The target is DinB, a damage-inducible protein from Bacillales, and the chain used here may represent just one domain of it. The binding site spans parts of its helices and the neighbouring loops, a surface that mixes charged, polar and nonpolar side chains. The binder is a nanobody of 119 residues.

Target sequence: MESLFVYNWQVRDEWFKVCGELSEQQLRQERIGGVGSILNTFFHIVDVESSWIREIEGLEDLEPSLEAHMTLDDVKALSDQYRVTLKEILLQSTAKNEDRIVKVSWQEESYSYGEVLRHVIAHEIHHIGQLSVWAKEIGIERVSANFIGRGLSC

Starting nanobody: QVQLQESGGGLVQSGGSLRLSCAASRNTSSLSIDGWYRQAPGNQRELVASISKSGSTYYVDSVKGRFTISRDIAENTVYLQMNSLNPEDTAVYYCKGNQTRKHQYNSYWGKGTQVTVSS

Structure prediction before any mutation:
Amino acid sequence: MESLFVYNWQVRDEWFKVCGELSEQQLRQERIGGVGSILNTFFHIVDVESSWIREIEGLEDLEPSLEAHMTLDDVKALSDQYRVTLKEILLQSTAKNEDRIVKVSWQEESYSYGEVLRHVIAHEIHHIGQLSVWAKEIGIERVSANFIGRGLSC
Amino acid sequence: QVQLQESGGGLVQSGGSLRLSCAASRNTSSLSIDGWYRQAPGNQRELVASISKSGSTYYVDSVKGRFTISRDIAENTVYLQMNSLNPEDTAVYYCKGNQTRKHQYNSYWGKGTQVTVSS
């Protein structure tokens, strides 16, 4: 299984913990440079990851909605719930799958398996960078971006 | 291009009521108008109320019990009923919509409508 998914999950869970100290207003505050609020950014990360990785196996997209009453804990629960299936899918992947074509059910284009994996990895890292900027603006401690030192070599 | 248009703002005395509405220039199934925000002079734009596609709602503490967000699905229009207004509610009120295509997120803001509550 690609170690960058494990890195992303560790970093995401650390950000859930750090942001768990924020008020509902802070989590819902509209912010510049991303996809709205901190809360919506977590939801967007979780939704995008699930949709793309499920397409690898031709599974139906779950199409979650961020309901207005949902809290950060609710989004964390969604993250944990979805990860069970996604881990199984990613554990069964092999290097010779890299060139396999994945049909994307929501558009006409198709992509290689390897391209889908890297898209999902990169997409989350991009949005985590936005959380780091907002954390500094709010004055809360930022999660380390280091891959080095997490015990995830190859 | 999607444009959002607020209406219903104006000047009202303390204790009065106003009803804001927000409509989109295009009515597409991917567009969801889901919230009202306000910005008073010198402040950041803050959430006032939100409504999901399923109809679940959220209100900030300062407006609970006084404001009601609602949706007319057929007209793709979102309303904010504002009762028991006080001078601290004076702000420019904006609606926000989101257009979601799988894994793409676009947000749209209205131009704003002024609400002024006199003492």
């Amino acid at each position: 299984m690609e170690s960058l998914f494990v890195y992303n999950w560790q970093v995401r869970d650390e950000w859930f913990k750090v942001c768990g100290e924020l008020s509902e207003q802070q989590l819902r505050q509209e912010r510049i440079g991303g996809v709205g609020s901190i809360l919506n950014t977590f939801f967007h990360i979780v939704d995008v990851e699930s949709s793309w990785i499920r397409e690898i196996e031709g599974l139906e997209d779950l199409e979650p909605s961020l309901e207005a009453h949902m809290t950060l804990d609710d989004v964390k629960a969604l993250s944990d719930q979805y990860r069970v299936t996604l881990k199984e899918i990613l554990l069964q992947s092999t290097a010779k799958n890299e060139d396999r074509i994945v049909k994307v059910s929501w558009q006409e284009e198709s992509y290689s398996y390897g391209e889908v994996l890297r898209h999902v990895i990169a997409h989350e890292i991009h949005h985590i960078g936005q959380l780091s900027v907002w954390a500094k603006e709010i004055g809360i401690e930022r999660v380390s971006a280091n891959f080095i030192g997490r015990g995830l070599s190859c | 291009q999607v444009q959002l248009q607020e209406s219903g703002g104006g000047l009202v005395q303390s204790g009065g009521s106003l009803r804001l509405s927000c409509a989109a220039s295009r009515n597409t199934s991917s567009l969801s108008i889901d919230g009202w925000y306000r910005q008073a002079p010198g402040n950041q734009r803050e959430l006032v109320a939100s409504i999901s596609k399923s109809g679940s709602t959220y209100y900030v503490d300062s407006v609970k019990g006084r404001f009601t967000i609602s949706r007319d699905i057929a007209e793709n229009t979102v309303y904010l009923q504002m009762n028991s207004l006080n001078p601290e509610d004076t702000a420019v009120y904006y609606c926000k919509g989101n257009q979601t295509r799988k894994h793409q997120y676009n947000s749209y803001w209205g131009k704003g409508t002024q609400v002024t509550v006199s003492s």

Every structure and every change in binding described here is the prediction of a computational model, not an experimental observation. Residues are numbered sequentially along each chain, without an antibody numbering scheme.

In the starting complex, the nanobody's framework residues Y37 and W109 lie against target E30, which also forms a salt bridge with K96 of the binder's CDR3 loop. In CDR2, S52, S54 and S56 hydrogen-bond to target E67, while Y58 rests on target R28 and A68. Further along CDR3, K102 and H103 meet target W106, and Y105 meets target V35. Each variant makes one substitution in the best design so far, the incumbent, and is judged against it.

Should the binder carry N to I at position 98, its predicted affinity for the target rises sharply. This CDR3 residue has no stable contact with the target as either asparagine or isoleucine, although binder H103 gains a hydrogen bond to target W52. The benefit is presumably indirect: a branched, nonpolar side chain may help CDR3 settle into a shape suited to the site. The variant becomes the incumbent.

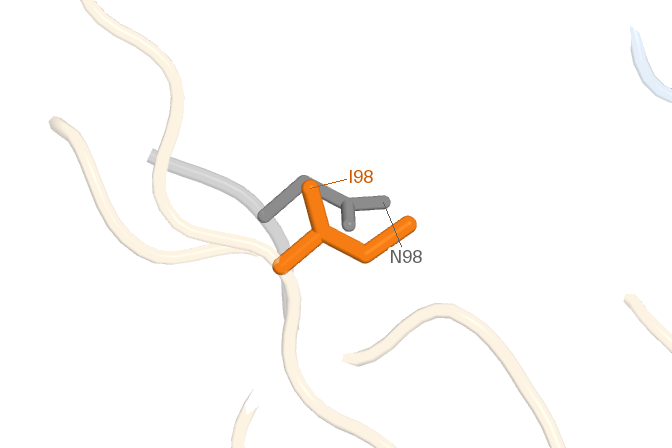
N to I at position 98, with the old side chain in gray and the new in orange; target residues, blue in close-ups, are too distant to be drawn here. Dashes in these pictures mark polar contacts in a single prediction; the text goes by what most predictions agree on, which may be fewer bonds.

With T to V at position 100 in place, predicted binding falls. Valine keeps the shape of this CDR3 threonine but replaces its hydroxyl with a methyl group, and neither residue holds a contact with the target. Nearby, binder H103 loses its packing against target V48 and its hydrogen bond to target W52. This suggests a shift in the loop, though it does not establish those losses as the cause. The incumbent stands.

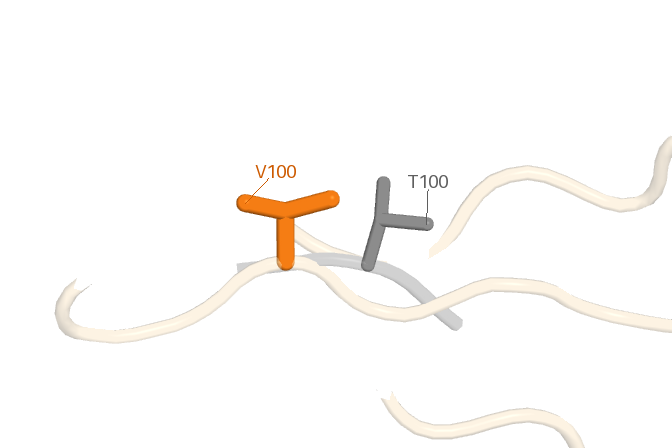
T to V at position 100, with no target residue near enough to draw.

Binding to the target after S to N at position 32 is predicted to be essentially unchanged. Neither the serine nor the larger asparagine at this CDR1 position engages the target consistently. Binder Y105 gains a hydrogen bond to the backbone of target V35, but the extra bond brings no clear advantage, and serine stays.

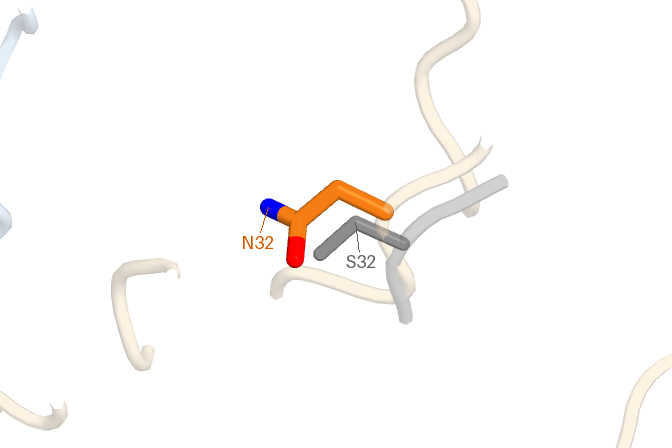
S to N at position 32, with no target residue in range.

What happens to modelled binding with Y to E at position 58 is that it goes down steeply. In the incumbent, this CDR2 tyrosine lies against target E24, R28 and A68. The variant cannot be placed reliably on the target, so its contacts are unknown. A likely cost is the loss of the broad aromatic ring, whose packing a flexible, charged side chain cannot reproduce. The substitution is dropped.

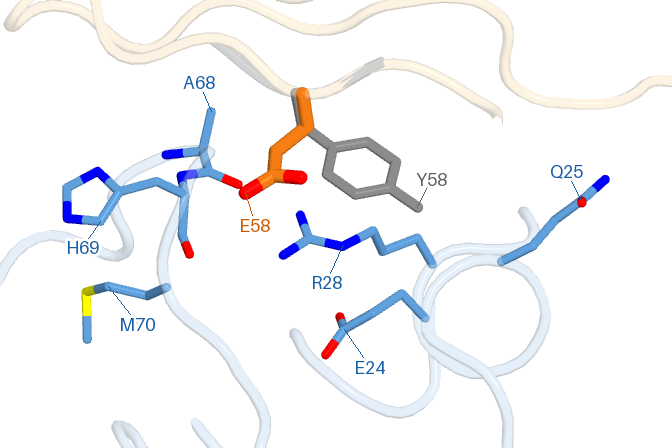
Y to E at position 58, laid onto the incumbent's pose beside target residues including E24, R28, A68 and H69.

Should the binder carry K to E at position 96, its affinity is expected to fall a long way. The lysine, at the base of CDR3, pairs with target E30, and the model finds no dependable arrangement of the complex once its charge is reversed. In the old arrangement, two carboxylates would face each other where a salt bridge had been, which plausibly explains the loss. Lysine is retained.

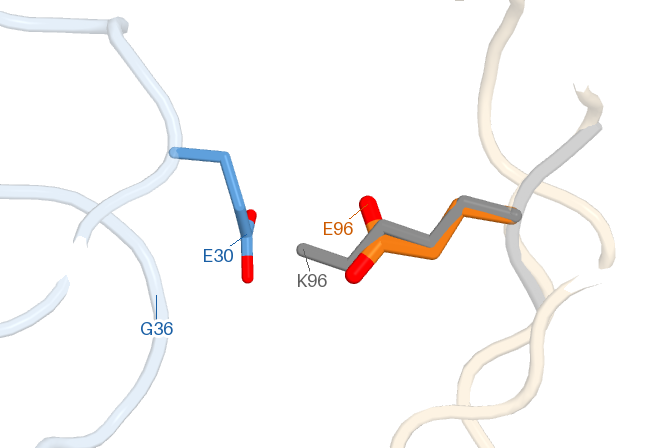
K to E at position 96, laid onto the incumbent's pose with target E30 and G36.

With Y to L at position 105 in place, computed binding falls sharply. The CDR3 tyrosine rests on target V35, whereas the leucine variant has no well-defined binding position. Leucine is ordinarily a reasonable partner for valine, so hydrophobic character alone appears insufficient here. The flat ring, the longer reach or the hydroxyl of tyrosine may be needed, and the incumbent keeps it.

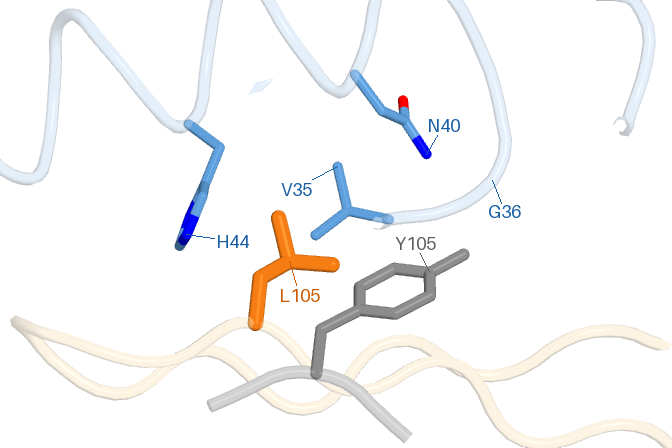
Y to L at position 105, with target V35, G36, N40 and H44.

Binding to the target after L to F at position 31 is about the same in the model. This CDR1 position makes no lasting contact with either an aliphatic or an aromatic side chain, so the ring seems to find nothing on the target to lean against. Leucine remains.

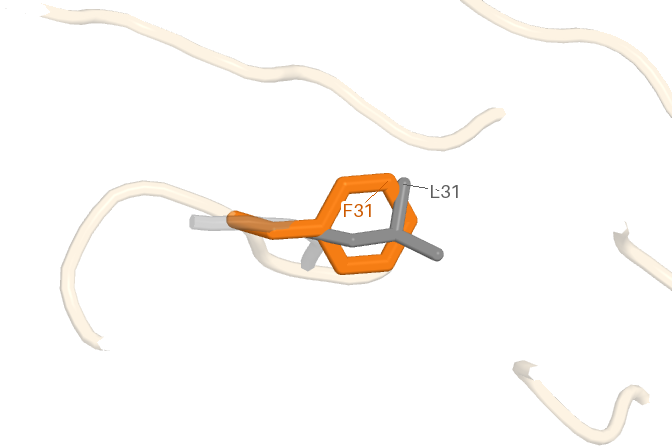
L to F at position 31, with no target residue close enough to show.

What happens to predicted binding with Y to E at position 105 is that it drops heavily. The tyrosine that covers target V35 is gone, and again the complex cannot be modelled with confidence. A carboxylate is a poor partner for a nonpolar side chain, but since leucine also fares badly, the simplest inference is that both variants suffer from losing tyrosine itself. The incumbent is unchanged.

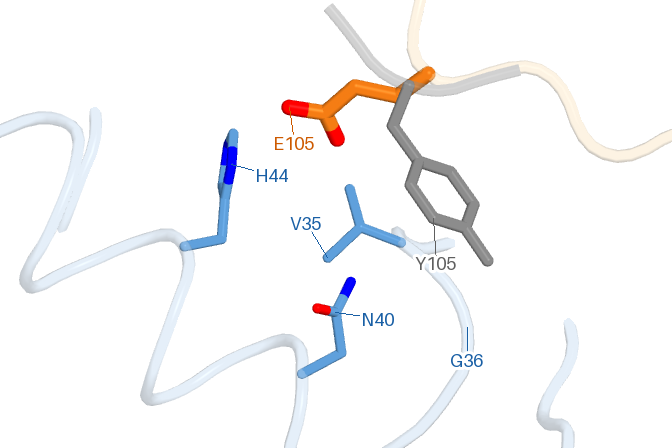
Y to E at position 105, laid onto the incumbent's pose with target V35, G36, N40 and H44.

Should the binder carry D to I at position 34, its computed affinity rises. Neither residue at this CDR1 position has a steady partner on the target, but the interface changes around it. Binder I33 now rests on target L66, and binder Y105 hydrogen-bonds to target N40 and the backbone of target V35. Meanwhile binder H103 gives up its packing on target V48 and its hydrogen bond to target W52, so these contacts appear dispensable. Exchanging a charge for a nonpolar side chain may improve packing within the nanobody and reposition its loops. This variant, carrying both I98 and I34, becomes the incumbent.

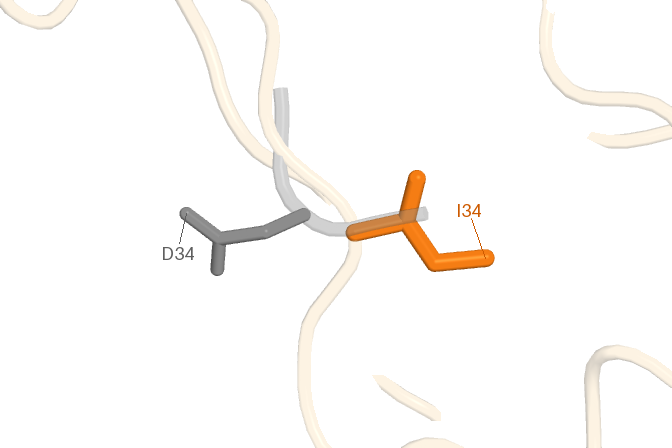
D to I at position 34, with no target residue within drawing distance.

With Y to R at position 58 in place, modelled binding falls. Arginine still lies against target R28 and A68, as tyrosine does, but it brings a positive charge close to that of R28. Elsewhere, binder K102 gains a backbone hydrogen bond to target E63, and binder Y37 loses its contact with target E30. Repulsion probably adds to the cost of removing the ring, and the variant is set aside.

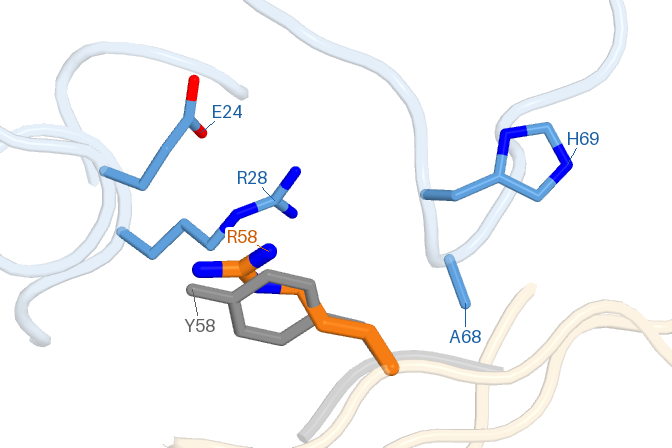
Y to R at position 58, with target E24, R28, A68 and H69.

Binding to the target after S to F at position 56 is predicted to hold roughly level. The CDR2 serine hydrogen-bonds to target E67 and the backbone of target A68, and it sits against target H69. Phenylalanine keeps only the H69 contact. Either its larger surface compensates, or the two bonds contribute little, as is common when water can supply equivalent partners. Serine is kept.

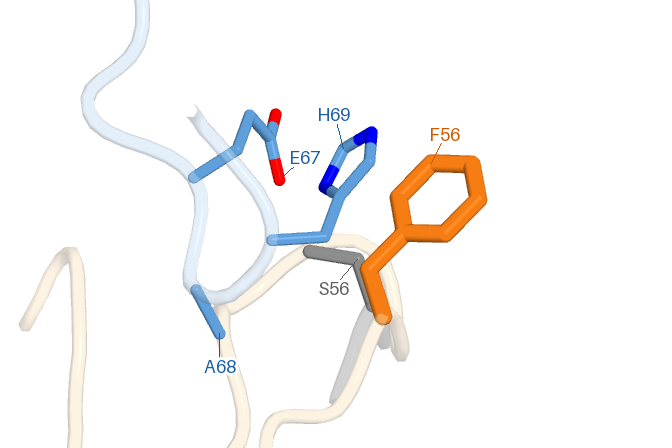
S to F at position 56, with target E67, A68 and H69.

What happens to computed binding with Y to D at position 58 is that it goes down. Aspartate replaces the ring's packing on target R28 with a salt bridge and touches target A68 and H69, while binder S56 loses its contact with H69. Even a complementary charge thus fails to match tyrosine, which stays. Glutamate, arginine and aspartate together suggest that aromatic packing matters more here than charge of either sign. The contacts do not explain why glutamate, tried in an earlier incumbent, costs more than aspartate.

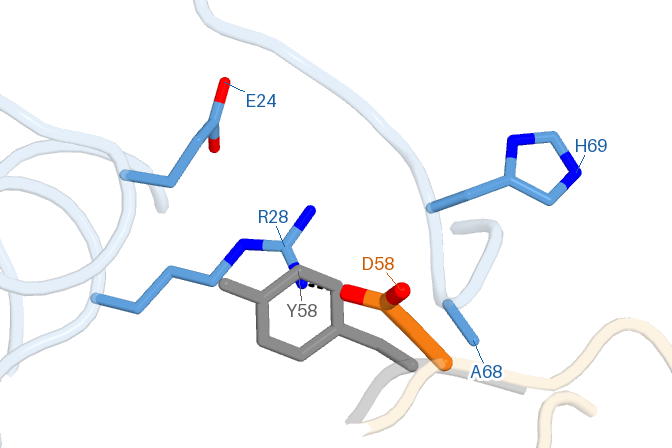
Y to D at position 58, with target E24, R28, A68 and H69.

Should the binder carry S to N at position 56, its affinity is expected to hold steady. Asparagine preserves the hydrogen bond to target E67 and the contact with target H69, but not the bond to the backbone of target A68. Phenylalanine lacks that bond too, so it seems to be optional. With no clear gain, the substitution is not carried forward.

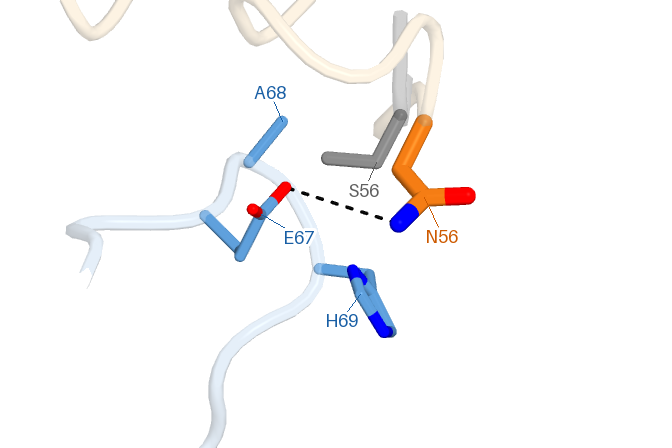
S to N at position 56, with target E67, A68 and H69.

With S to N at position 32 in place, this time alongside I34, predicted binding stays level. In this incumbent the serine just grazes target L66, and asparagine brushes both S65 and L66 of the target. Such glancing contacts at the rim are probably too slight to distinguish the two side chains, and serine again remains.

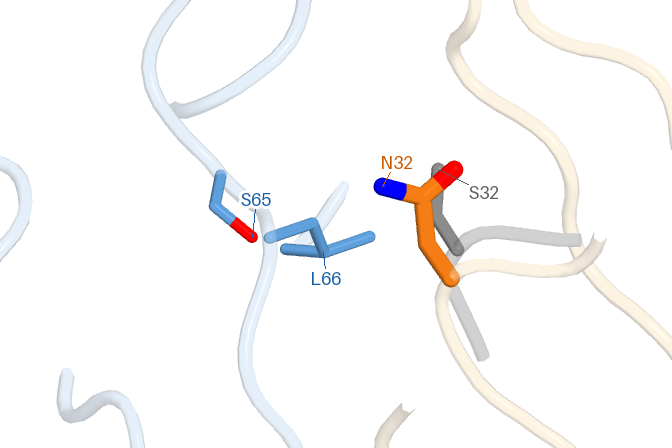
S to N at position 32, with target S65 and L66.

Binding to the target after T to V at position 100, also repeated alongside I34, is about unchanged in the model. Threonine now sits against target L66, whereas valine only skims target F43, D47 and L66. The contacts do not show why a substitution that is unfavorable in the earlier incumbent is neutral in this one, but the difference cautions against assuming that a result transfers between backgrounds. Threonine is retained.

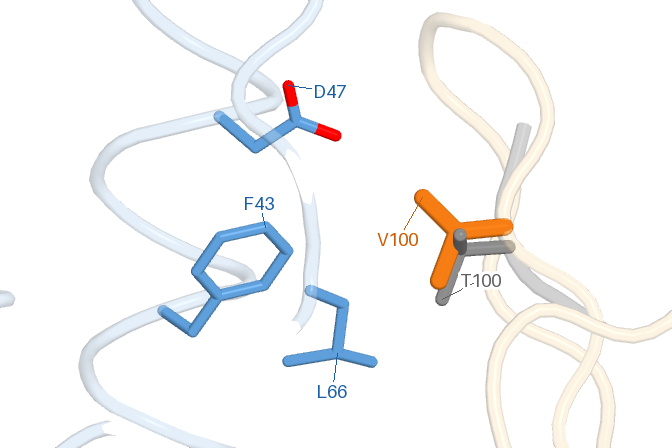
T to V at position 100, with target F43, D47 and L66.

What happens to predicted binding with T to F at position 57 is that it stays put. Both residues at this CDR2 position make only marginal contact with target A68 and H69. Neighbouring side chains in an extended strand tend to point in opposite directions, so the added ring may face away from the surface that binder Y58 covers. The incumbent stands.

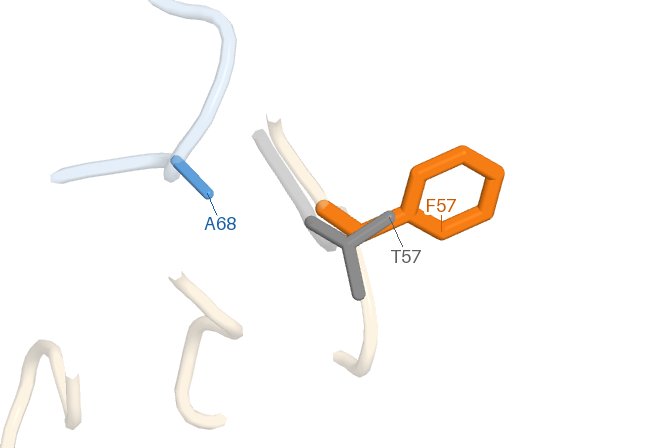
T to F at position 57, with target A68.

Should the binder carry I to M at position 51, its modelled affinity holds steady. The branched isoleucine and the more flexible methionine each scarcely reach target A68. This CDR2 side chain probably serves mainly in the nanobody's own packing, where either nonpolar residue may suffice. Isoleucine stays.

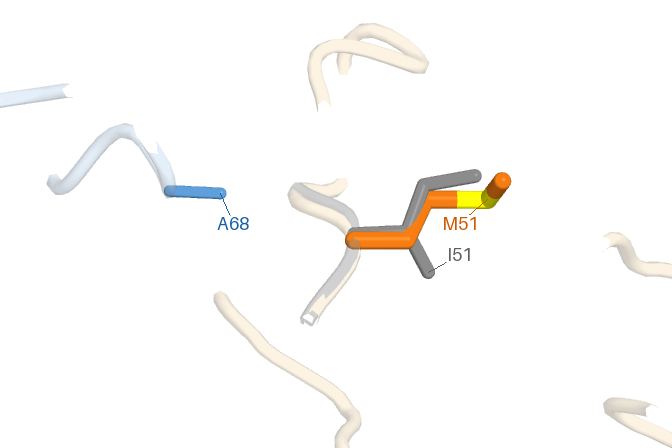
I to M at position 51, with target A68.

With S to G at position 54 in place, computed binding stays about level. Removing the side chain removes its hydrogen bond to target E67, leaving only a faint contact. Binder S52 and S56 also bond to that glutamate, which may make a third donor redundant. The substitution is not adopted.

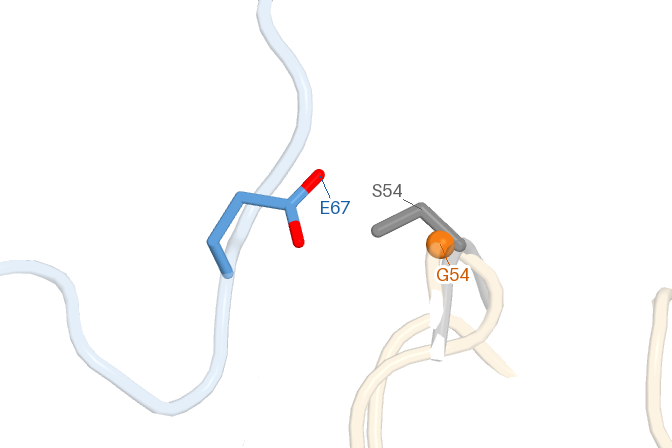
S to G at position 54, with target E67.

The best design overall carries two substitutions, N to I at position 98 and D to I at position 34. It is predicted to bind far better than the starting nanobody, and its interface is modelled with confidence.

Final nanobody: QVQLQESGGGLVQSGGSLRLSCAASRNTSSLSIIGWYRQAPGNQRELVASISKSGSTYYVDSVKGRFTISRDIAENTVYLQMNSLNPEDTAVYYCKGIQTRKHQYNSYWGKGTQVTVSS

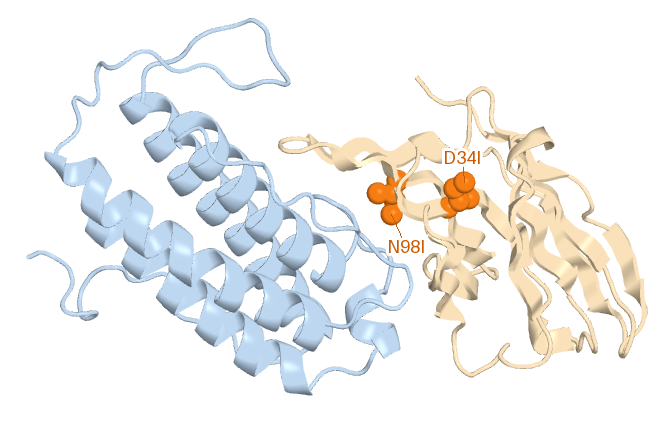
The final complex, with the target in pale blue, the binder in pale orange and the substituted side chains I34 and I98 as orange spheres.

For this target, the predictions favor a binder that keeps three side chains. Lysine at position 96 supplies a positive partner for target E30. Tyrosine at position 58 lays a ring against target R28 and A68. Tyrosine at position 105 packs against target V35, N40 and H44 while hydrogen-bonding to N40 and the V35 backbone. Around them, binder Y37, R45, L47 and W109 meet the target stretch from R28 to E30, and binder K102 and H103 meet target W106, although no variant tests these residues.

The predictions also favor isoleucine over the original polar residues at binder positions 34 and 98, which appear to shape the interface without steadily touching the target. Positions 54 and 56 can each give up a hydrogen bond to target E67 at little predicted cost, and the substitutions tried at positions 31, 32, 51 and 57 make little difference. At position 100, threonine is the safer choice over valine. What the predictions advise against is reversing the charge at position 96, replacing Y105 with leucine or glutamate, and trading the ring at position 58 for a charged side chain, even one that forms a salt bridge.